# Shaping a minibinder against a DUF3617 protein

The target is a DUF3617 family protein from Hyphomicrobiales, and the sequence used here may be a single domain of it. The binding site spans strands, loops and helices, mixing hydrophobic side chains with acidic ones.

Target sequence: MRISLLSVMLFTFSIFPAHSEDFPLSSCAGWDGTLVSRTGTDSRNAVMEGNVNQANFQEYCERDPGGETVAHGGKLTVEQCVAMYMKEDGKDTYRSTADCRKGTLSFVPAGGEPLRVTFPLSEDADVSCASGMPPLIKQFTMLCPQAARKFKMLDDE

The starting minibinder has 72 residues: RKVELKPGKNKYKFKNGVEVLIIISKSGFRYTAFLEIEKANGKVYYYIAPVPEKEAEKKAKEVEKIIERLTQ

Folding the sequences together gives this model.
């Protein structure tokens, strides 16, 4: 009869893990967001929503690709780097929708208008990180995995 | 072609038949750009992820070079 309180505590720890899936935003070395919801995968109205939060900026500031922190020759502590990005960008949210039958993606950046991409891309498309396209490609493959396979957008195993 | 750092949508048609759609967005102190370049053999896209305002002029010059390269 003493198991109920212990079972509730163990069950709570076991059921609510701390990690979450990324919302792709980074093309080369930038930060990604956190996926909040994904619905309608492989449908004509597939939707994903995400935000950026302290964990996203903690990861970015620790990796510090921009050299902003002391460990990389900058002036900020990691904590100061996170606080700065939280203040500047910490309320940003993101939404992507796809029609998996038409191969279209509509990505709404923070404070911006929808950006529309039609897949598959042309054979001469720049898909390197310098094009900025990798996060949009990844968003489409997350929303439309079957269409992505059909379009040969996924790496073979 | 000069890229203005004003939020908005602009479409340009070049003599070689290439069409360029540019979308400039601003959120807080950051700018983004999205390019859709329509050529005879299909569309090419560029997405310039958010950059702070102090870097925005440099990025605008890079976008201009992309457009110039693809429209010549």
């Amino acid at each position: 009869m003493r198991i109920s309180l212990l079972s509730v505590m163990l069950f709570t720890f076991s059921i609510f893990p701390a990690h979450s899936e990324d919302f792709p935003l980074s093309s080369c070395a930038g930060w990604d967001g956190t996926l909040v919801s994904r619905t309608g995968t492989d449908s004509r109205n597939a939707v994903m929503e995400g935000n950026v939060n302290q964990a996203n900026f903690q990861e970015y500031c620790e990796r510090d690709p921009g050299g902003e922190t002391v460990a990389h020759g900058g002036k900020l502590t990691v904590e100061q780097c996170v606080a700065m990005y939280m203040k500047e960008d910490g309320k940003d949210t993101y939404r992507s929708t796809a029609d998996c039958r038409k191969g279209t993606l509509s990505f709404v950046p923070a404070g911006g208008e929808p950006l529309r991409v039609t897949f598959p891309l042309s054979e001469d498309a720049d898909v390197s990180c310098a094009s900025g396209m990798p996060p949009l490609i990844k968003q489409f493959t997350m929303l439309c995995p079957q269409a992505a396979r059909k379009f040969k957008m996924l790496d073979d195993e | 072609r000069k890229v203005e750092l004003k939020p908005g949508k602009n479409k340009y048609k070049f003599k070689n038949g290439v069409e360029v759609l540019i979308i400039i967005s601003k959120s807080g102190f950051r700018y983004t750009a999205f390019l859709e370049i329509e050529k005879a053999n299909g569309k090419v896209y560029y997405y310039i992820a958010p950059v702070p305002e102090k870097e925005a002029e440099k990025k605008a010059k890079e976008v201009e070079k992309i457009i110039e390269r693809l429209t010549q």

Each variant is made from the running best, initially this starting design, and compared with it. All structures and binding effects here are computed predictions, with none measured at the bench.

## 1. R30P

Binder Arg30, in strand 3, forms salt bridges with target Glu88 and Asp89. What happens when it becomes proline?

Result: The variant ranks far worse, and no reliable binding pose emerges. Proline removes the positive charge and lacks the backbone NH that strands use for pairing, so both the interface and the fold may suffer.

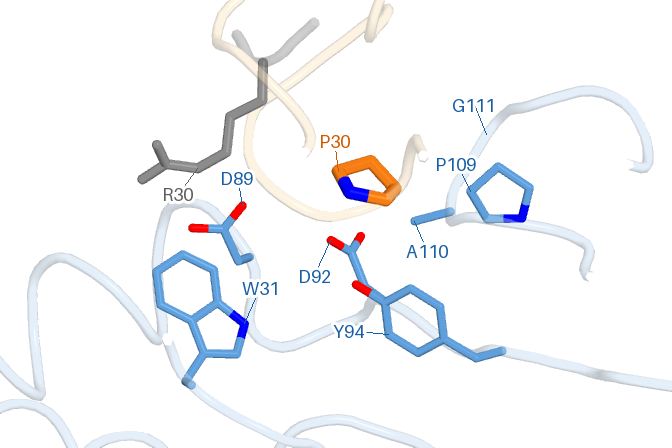
R30P laid onto the earlier pose, with the old side chain gray, the new one orange and target residues, including Trp31, Asp89 and Asp92, blue. Only one of the repeated predictions is pictured each time, with dashes for its possible hydrogen bonds; the text goes by what most predictions agree on, which may be fewer bonds.

## 2. K61E

Lys61 sits in the binder's helix and has no steady contact with the target. Does reversing its charge matter?

Result: The mutation is predicted to be harmless but brings no gain, so the starting design stays. Glu61 also leaves the target alone, which probably explains the tolerance.

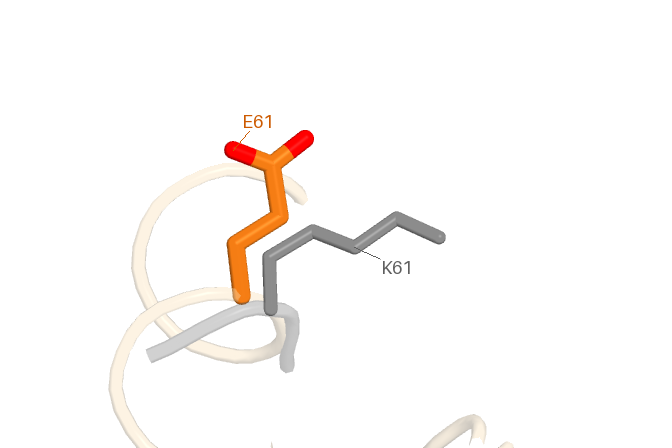
K61E, with no target residue close enough to draw.

## 3. R1M

The binder begins with Arg1, a loop residue with no lasting partner on the target. How does an uncharged methionine fare here?

Result: R1M ranks better and becomes the running best. Met1 does not engage the target either, though elsewhere binder Tyr46 gains a hydrogen bond to target Asp126. The contacts offer no direct explanation.

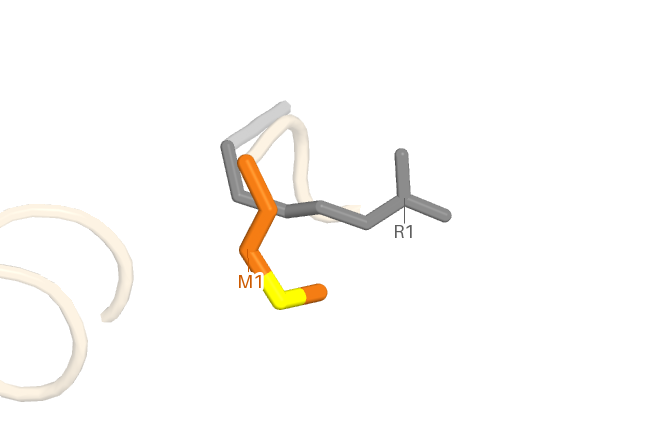
R1M, with no target residue within drawing range.

## 4. R69K

Binder Arg69 is another helix residue without a steady target contact. What does swapping it for lysine do?

Result: The ranking is about the same, and the mutation is not kept. Lys69 retains the positive charge and stays off the interface, so the target presumably sees little difference.

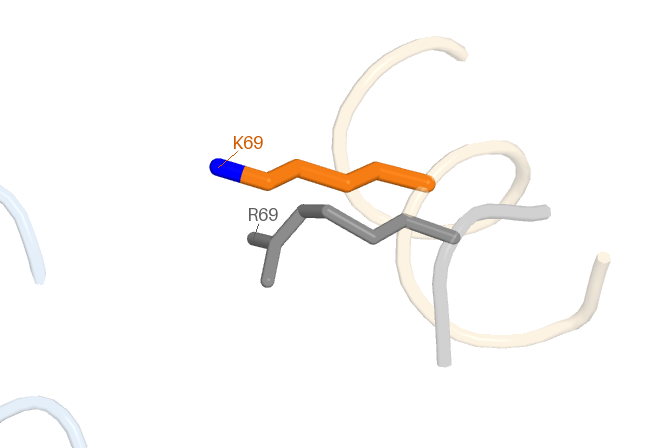
R69K, shown with no target residue nearby.

## 5. Y45F

In binder strand 4, Tyr45 rests against target Val117, Leu121 and Met133 and hydrogen-bonds to the backbone of Thr118. What if phenylalanine, the same ring without the hydroxyl, replaces it?

Result: Y45F is predicted to diminish binding and is set aside. Phe45 keeps the hydrophobic contacts but loses the hydrogen bond, which suggests that the hydroxyl makes its own contribution.

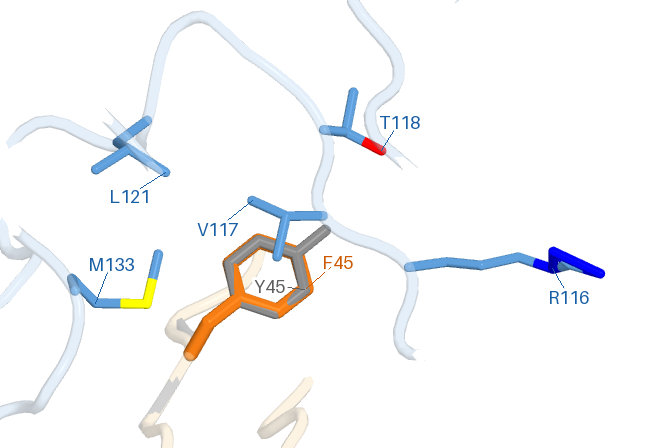
Y45F beside target Val117, Thr118, Leu121 and Met133.

## 6. K43G

Binder Lys43, also in strand 4, only grazes target Ser122 in the running best. What follows from removing its side chain?

Result: The variant underperforms badly in silico and is dropped. It cannot be placed on the target with confidence, which so faint a contact hardly explains. Flexible glycine is a poor strand former and may loosen the strand that carries binder Tyr45 and Tyr47.

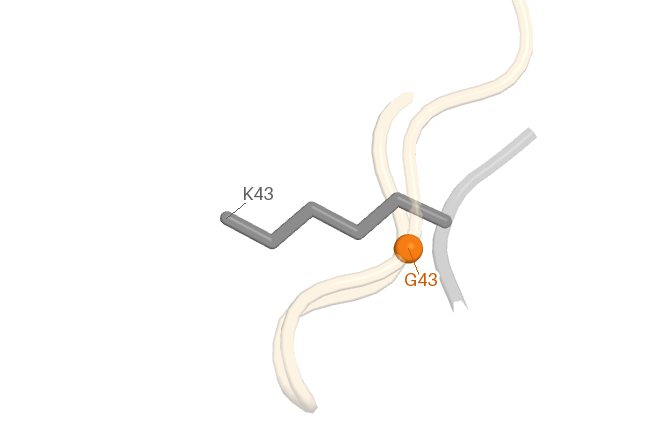
K43G laid onto the earlier pose, with no target residue close enough to show.

## 7. Y45H

Binder Tyr45 still lies against target Val117, Leu121 and Met133, bonded to the Thr118 backbone. How does histidine's smaller, more polar ring compare?

Result: It ranks far worse, so tyrosine stays. Of those partners His45 retains only Met133, and binder Lys39 loses its salt bridge to target Asp124. Losing hydrophobic packing on top of the hydrogen bond plausibly makes this costlier than Y45F.

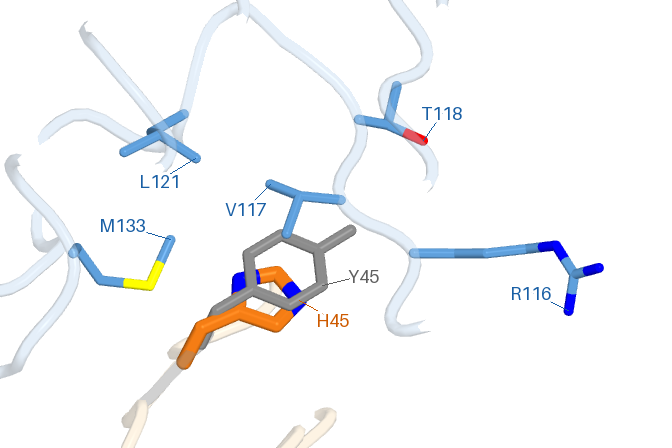
Y45H with target Val117, Thr118, Leu121 and Met133.

## 8. Y47V

Tyr47, in binder strand 4, nestles among target Phe107, Leu115, Gly132 and Leu136, and its backbone hydrogen-bonds to that of Ser131. What does valine do in its place?

Result: Y47V is predicted to be very harmful and is not kept. No dependable pose is found. Valine suits strands and is hydrophobic, but its short, branched side chain probably cannot reproduce the ring's fit.

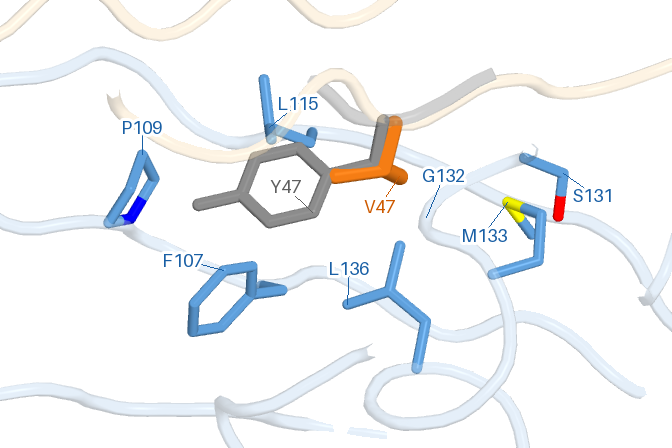
Y47V laid onto the earlier pose, among target Phe107, Leu115, Ser131 and Leu136.

## 9. A33I and A49F

Neither binder Ala33, in strand 3, nor Ala49, in the loop after strand 4, steadily touches the target. What happens when both become larger hydrophobic residues?

Result: The pair is predicted to boost binding, and both mutations join the running best. Phe49 reaches target Leu25, Ser26, Gly30 and Trp31, while Ile33 finds no steady partner. Binder Arg30 loses its salt bridge to target Glu88, and binder Tyr46 its hydrogen bond to target Asp126. The new packing may outweigh those losses, though this variant cannot separate the two mutations.

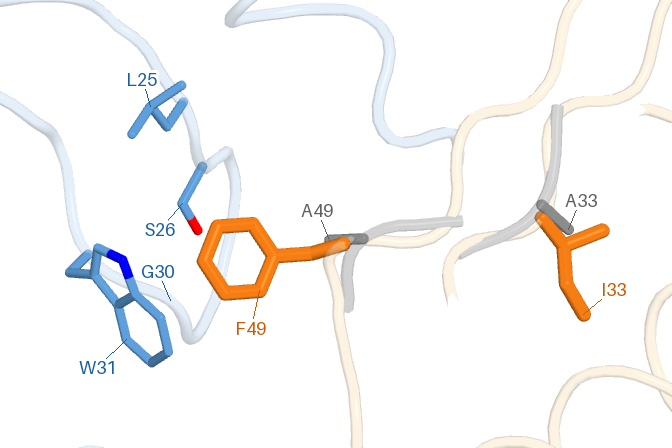
A49F and A33I, with target Leu25, Ser26, Gly30 and Trp31.

## 10. K43Y and Y46R

In binder strand 4, Lys43 now makes a backbone hydrogen bond to target Ser122, while Tyr46 leans on target Asp126 and Ser131. What if the ring and the positive charge effectively trade places?

Result: The variant ranks far worse and is discarded. Arginine near an aspartate looks attractive on paper, yet no convincing pose emerges. Lost Tyr46 packing or a poor fit for Tyr43 could be responsible.

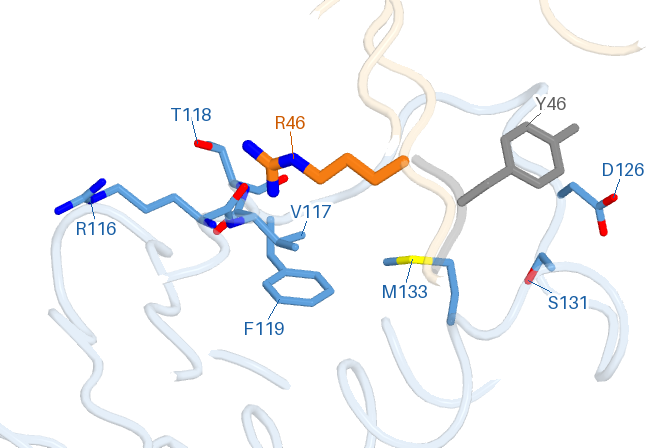
Y46R laid onto the earlier pose, with target residues including Asp126, Ser131 and Met133.

## 11. F34S and Y47L

Binder Phe34, in strand 3, covers target Leu115 and Val117. Binder Tyr47 shares Leu115, meets Phe107, Gly132 and Leu136, and bonds to the Ser131 backbone. How do serine and leucine serve in place of these rings?

Result: Together they are predicted to diminish binding sharply, and neither is kept. The binder's placement becomes uncertain, perhaps because the hydrophobic surface around target Leu115 loses much of its cover. Either mutation or both could be responsible.

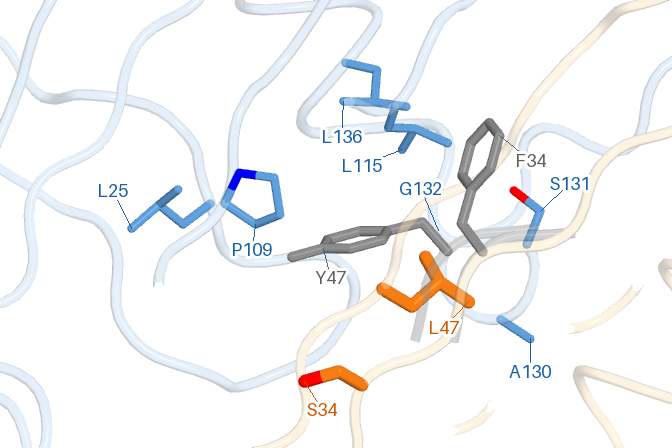
Y47L and F34S, with target residues including Leu115, Ser131 and Leu136.

## 12. Y47H

Binder Tyr47 keeps its place against target Phe107, Leu115, Gly132 and Leu136, along with its backbone bond to Ser131. What changes with histidine?

Result: Y47H underperforms in silico, leaving the running best unchanged. The pose shifts, and His47 rests only on Ser131. Binder Ser27 gains a hydrogen bond to target Asp92, and binder Val44 and Tyr45 engage target Ser122 in place of Lys43, but the salt bridges to target Asp89 and Asp124 disappear. The polar ring seems a poorer match for this hydrophobic patch.

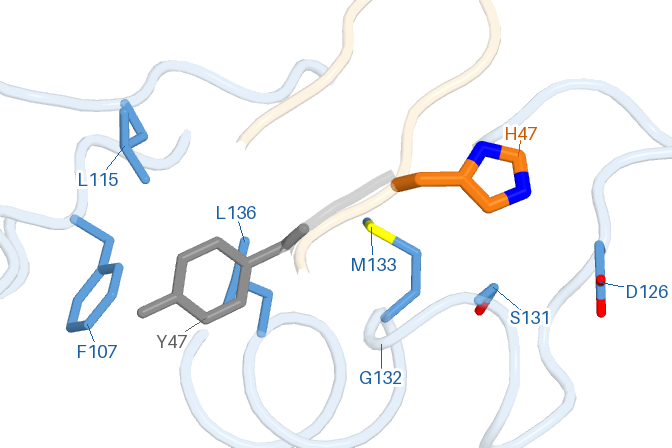
Y47H with target Phe107, Leu115, Ser131 and Leu136.

## 13. F49V

The binder's loop residue Phe49 lies across target Leu25, Ser26, Gly30 and Trp31. How does valine compare?

Result: F49V is predicted to be harmful, so phenylalanine remains. Val49 merely brushes target Leu25 and Ser27, and binder Arg30 loses its contact with target Trp31. Since Ile33 is still present, the comparison suggests that the ring at position 49 matters in itself, likely through its reach and flat face.

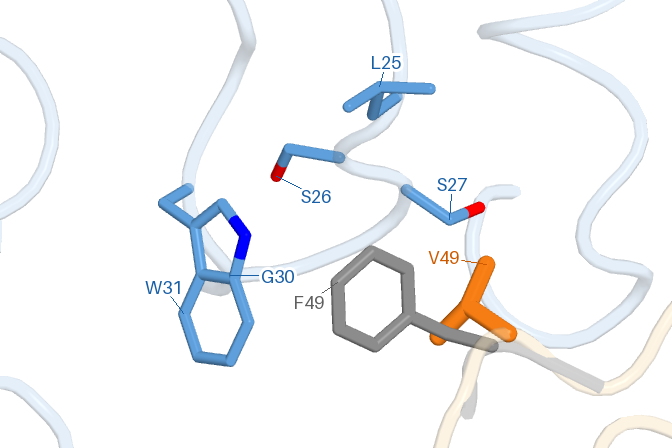
F49V beside target Leu25, Ser26, Ser27, Gly30 and Trp31.

## 14. F34Q

Binder Phe34 sits over target Leu115 and Val117. What is the effect of glutamine here?

Result: The variant ranks far worse and is left behind, with no trustworthy pose. A flexible, polar amide is probably a poor substitute for a ring against these hydrophobic side chains. That reading also fits the earlier variant containing F34S.

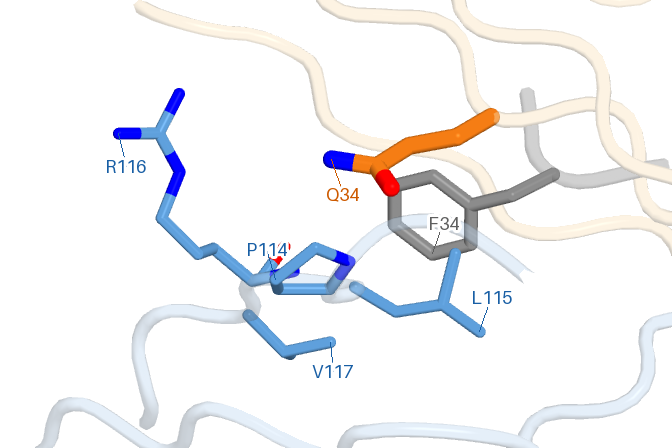
F34Q next to target Pro114, Leu115, Arg116 and Val117.

## 15. I48F

Ile48, at the end of binder strand 4, has no steady target contact. What does phenylalanine do there?

Result: I48F outperforms the running best in silico and takes its place. Phe48 only skims target Ala130 and Ser131, but other contacts rearrange. Binder Ser27 hydrogen-bonds to target Asp92, binder Arg30 regains its salt bridge to target Glu88, and binder Thr32 meets target Pro109. Meanwhile, binder Tyr46 leaves target Asp126, and binder Phe49 leaves target Ser26 and Gly30. The benefit may come from this resettling more than from the new ring's own contacts.

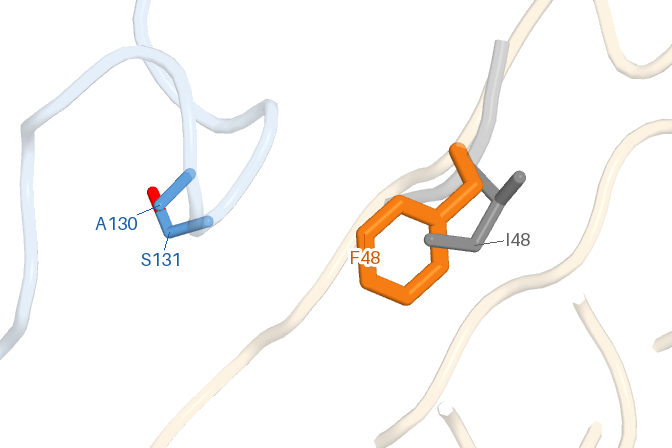
I48F near target Ala130 and Ser131.

## 16. Y45V and F49L

Binder Tyr45 contacts target Val117, Thr118, Leu121 and Met133, while binder Phe49 now rests on target Leu25 and Trp31. What if both rings become aliphatic side chains?

Result: The combination is predicted to be severely harmful and is not carried forward. No reliable pose is found. The blame cannot be divided, although the earlier single mutations suggest that both positions prefer a large ring.

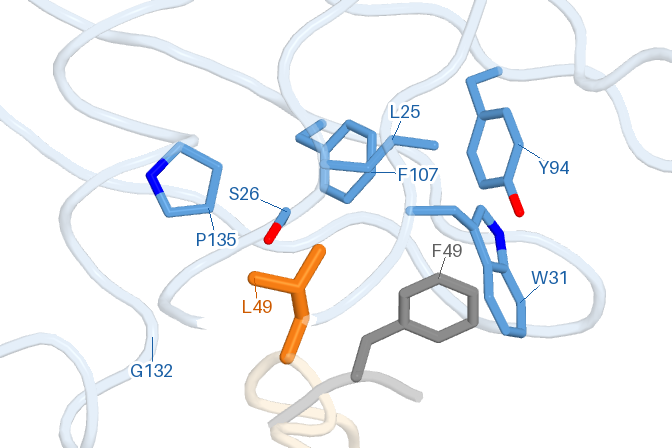
F49L with target residues including Leu25, Trp31 and Tyr94.

## 17. F49Y

Binder Phe49 presses against target Leu25 and Trp31. Does adding a hydroxyl make a difference?

Result: F49Y ranks about level with the running best, which keeps Phe49. Tyr49 preserves the packing, adds backbone hydrogen bonding with target Ser27 and hydrogen-bonds to target Tyr94. The ring appears to do the main work, and the new bonds may only repay the cost of taking polar groups out of water.

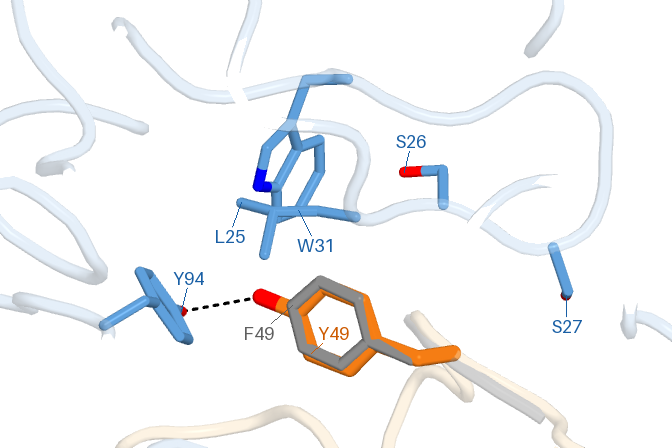
F49Y among target Leu25, Ser26, Ser27, Trp31 and Tyr94.

## 18. Y47D

Binder Tyr47 now touches target Leu25, Phe107, Leu115, Gly132, Pro135 and Leu136, with hydrogen bonds to the backbones of Leu25 and Ser131. How does aspartate fare?

Result: The variant ranks worse and is not kept. Asp47 retains only the Ser131 backbone bond and the Leu136 contact. Binder Tyr46 returns to target Asp126, while binder Thr32 leaves target Pro109. Lost ring packing is again the likely cost. The contacts do not explain why the penalty is milder than valine's, though the two are tested in different designs.

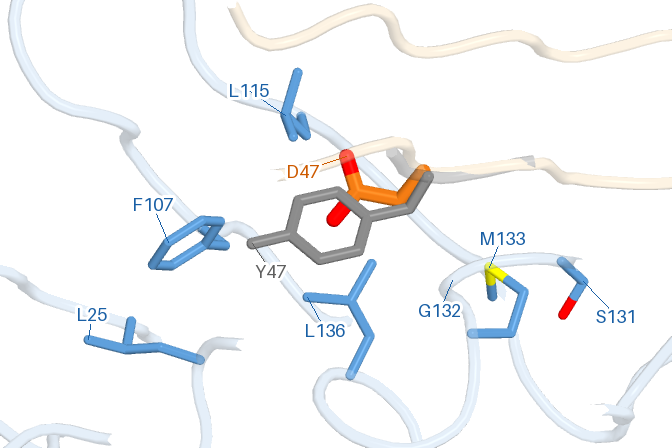
Y47D with target Leu25, Phe107, Leu115, Ser131 and Leu136.

## The final design and what the target wants

The best design overall is variant 15, which carries R1M, A33I, I48F and A49F. It ranks far better than the start, and its interface is predicted with confidence.

Final sequence: MKVELKPGKNKYKFKNGVEVLIIISKSGFRYTIFLEIEKANGKVYYYFFPVPEKEAEKKAKEVEKIIERLTQ

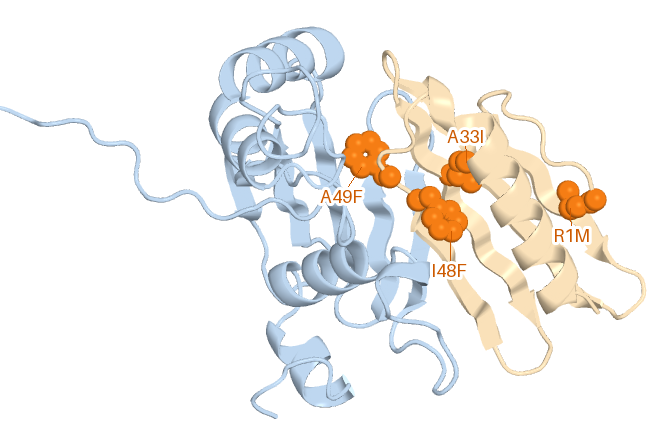
The final complex, with the target pale blue, the binder pale orange and the side chains that differ from the start as orange spheres.

The predictions favor a binder that presents aromatic rings from its strands and the adjoining loop. Binder Phe34 covers target Leu115 and Val117. Position 45 does best with tyrosine, whose ring meets target Val117, Leu121 and Met133 while its hydroxyl bonds to the Thr118 backbone. Position 47 also prefers tyrosine, set against target Phe107, Leu115 and Leu136. Position 49 takes phenylalanine or tyrosine against target Leu25 and Trp31, and phenylalanine is favored over isoleucine at 48, perhaps indirectly.

Beside these rings, binder Arg30 supplies a positive charge for target Glu88 and Asp89, while helix positions 61 and 69 tolerate the swaps tried. The predictions argue against proline at 30 or glycine at 43, both within strands, and against exchanging the rings at 34, 45, 47 and 49 for smaller side chains, whether polar or hydrophobic.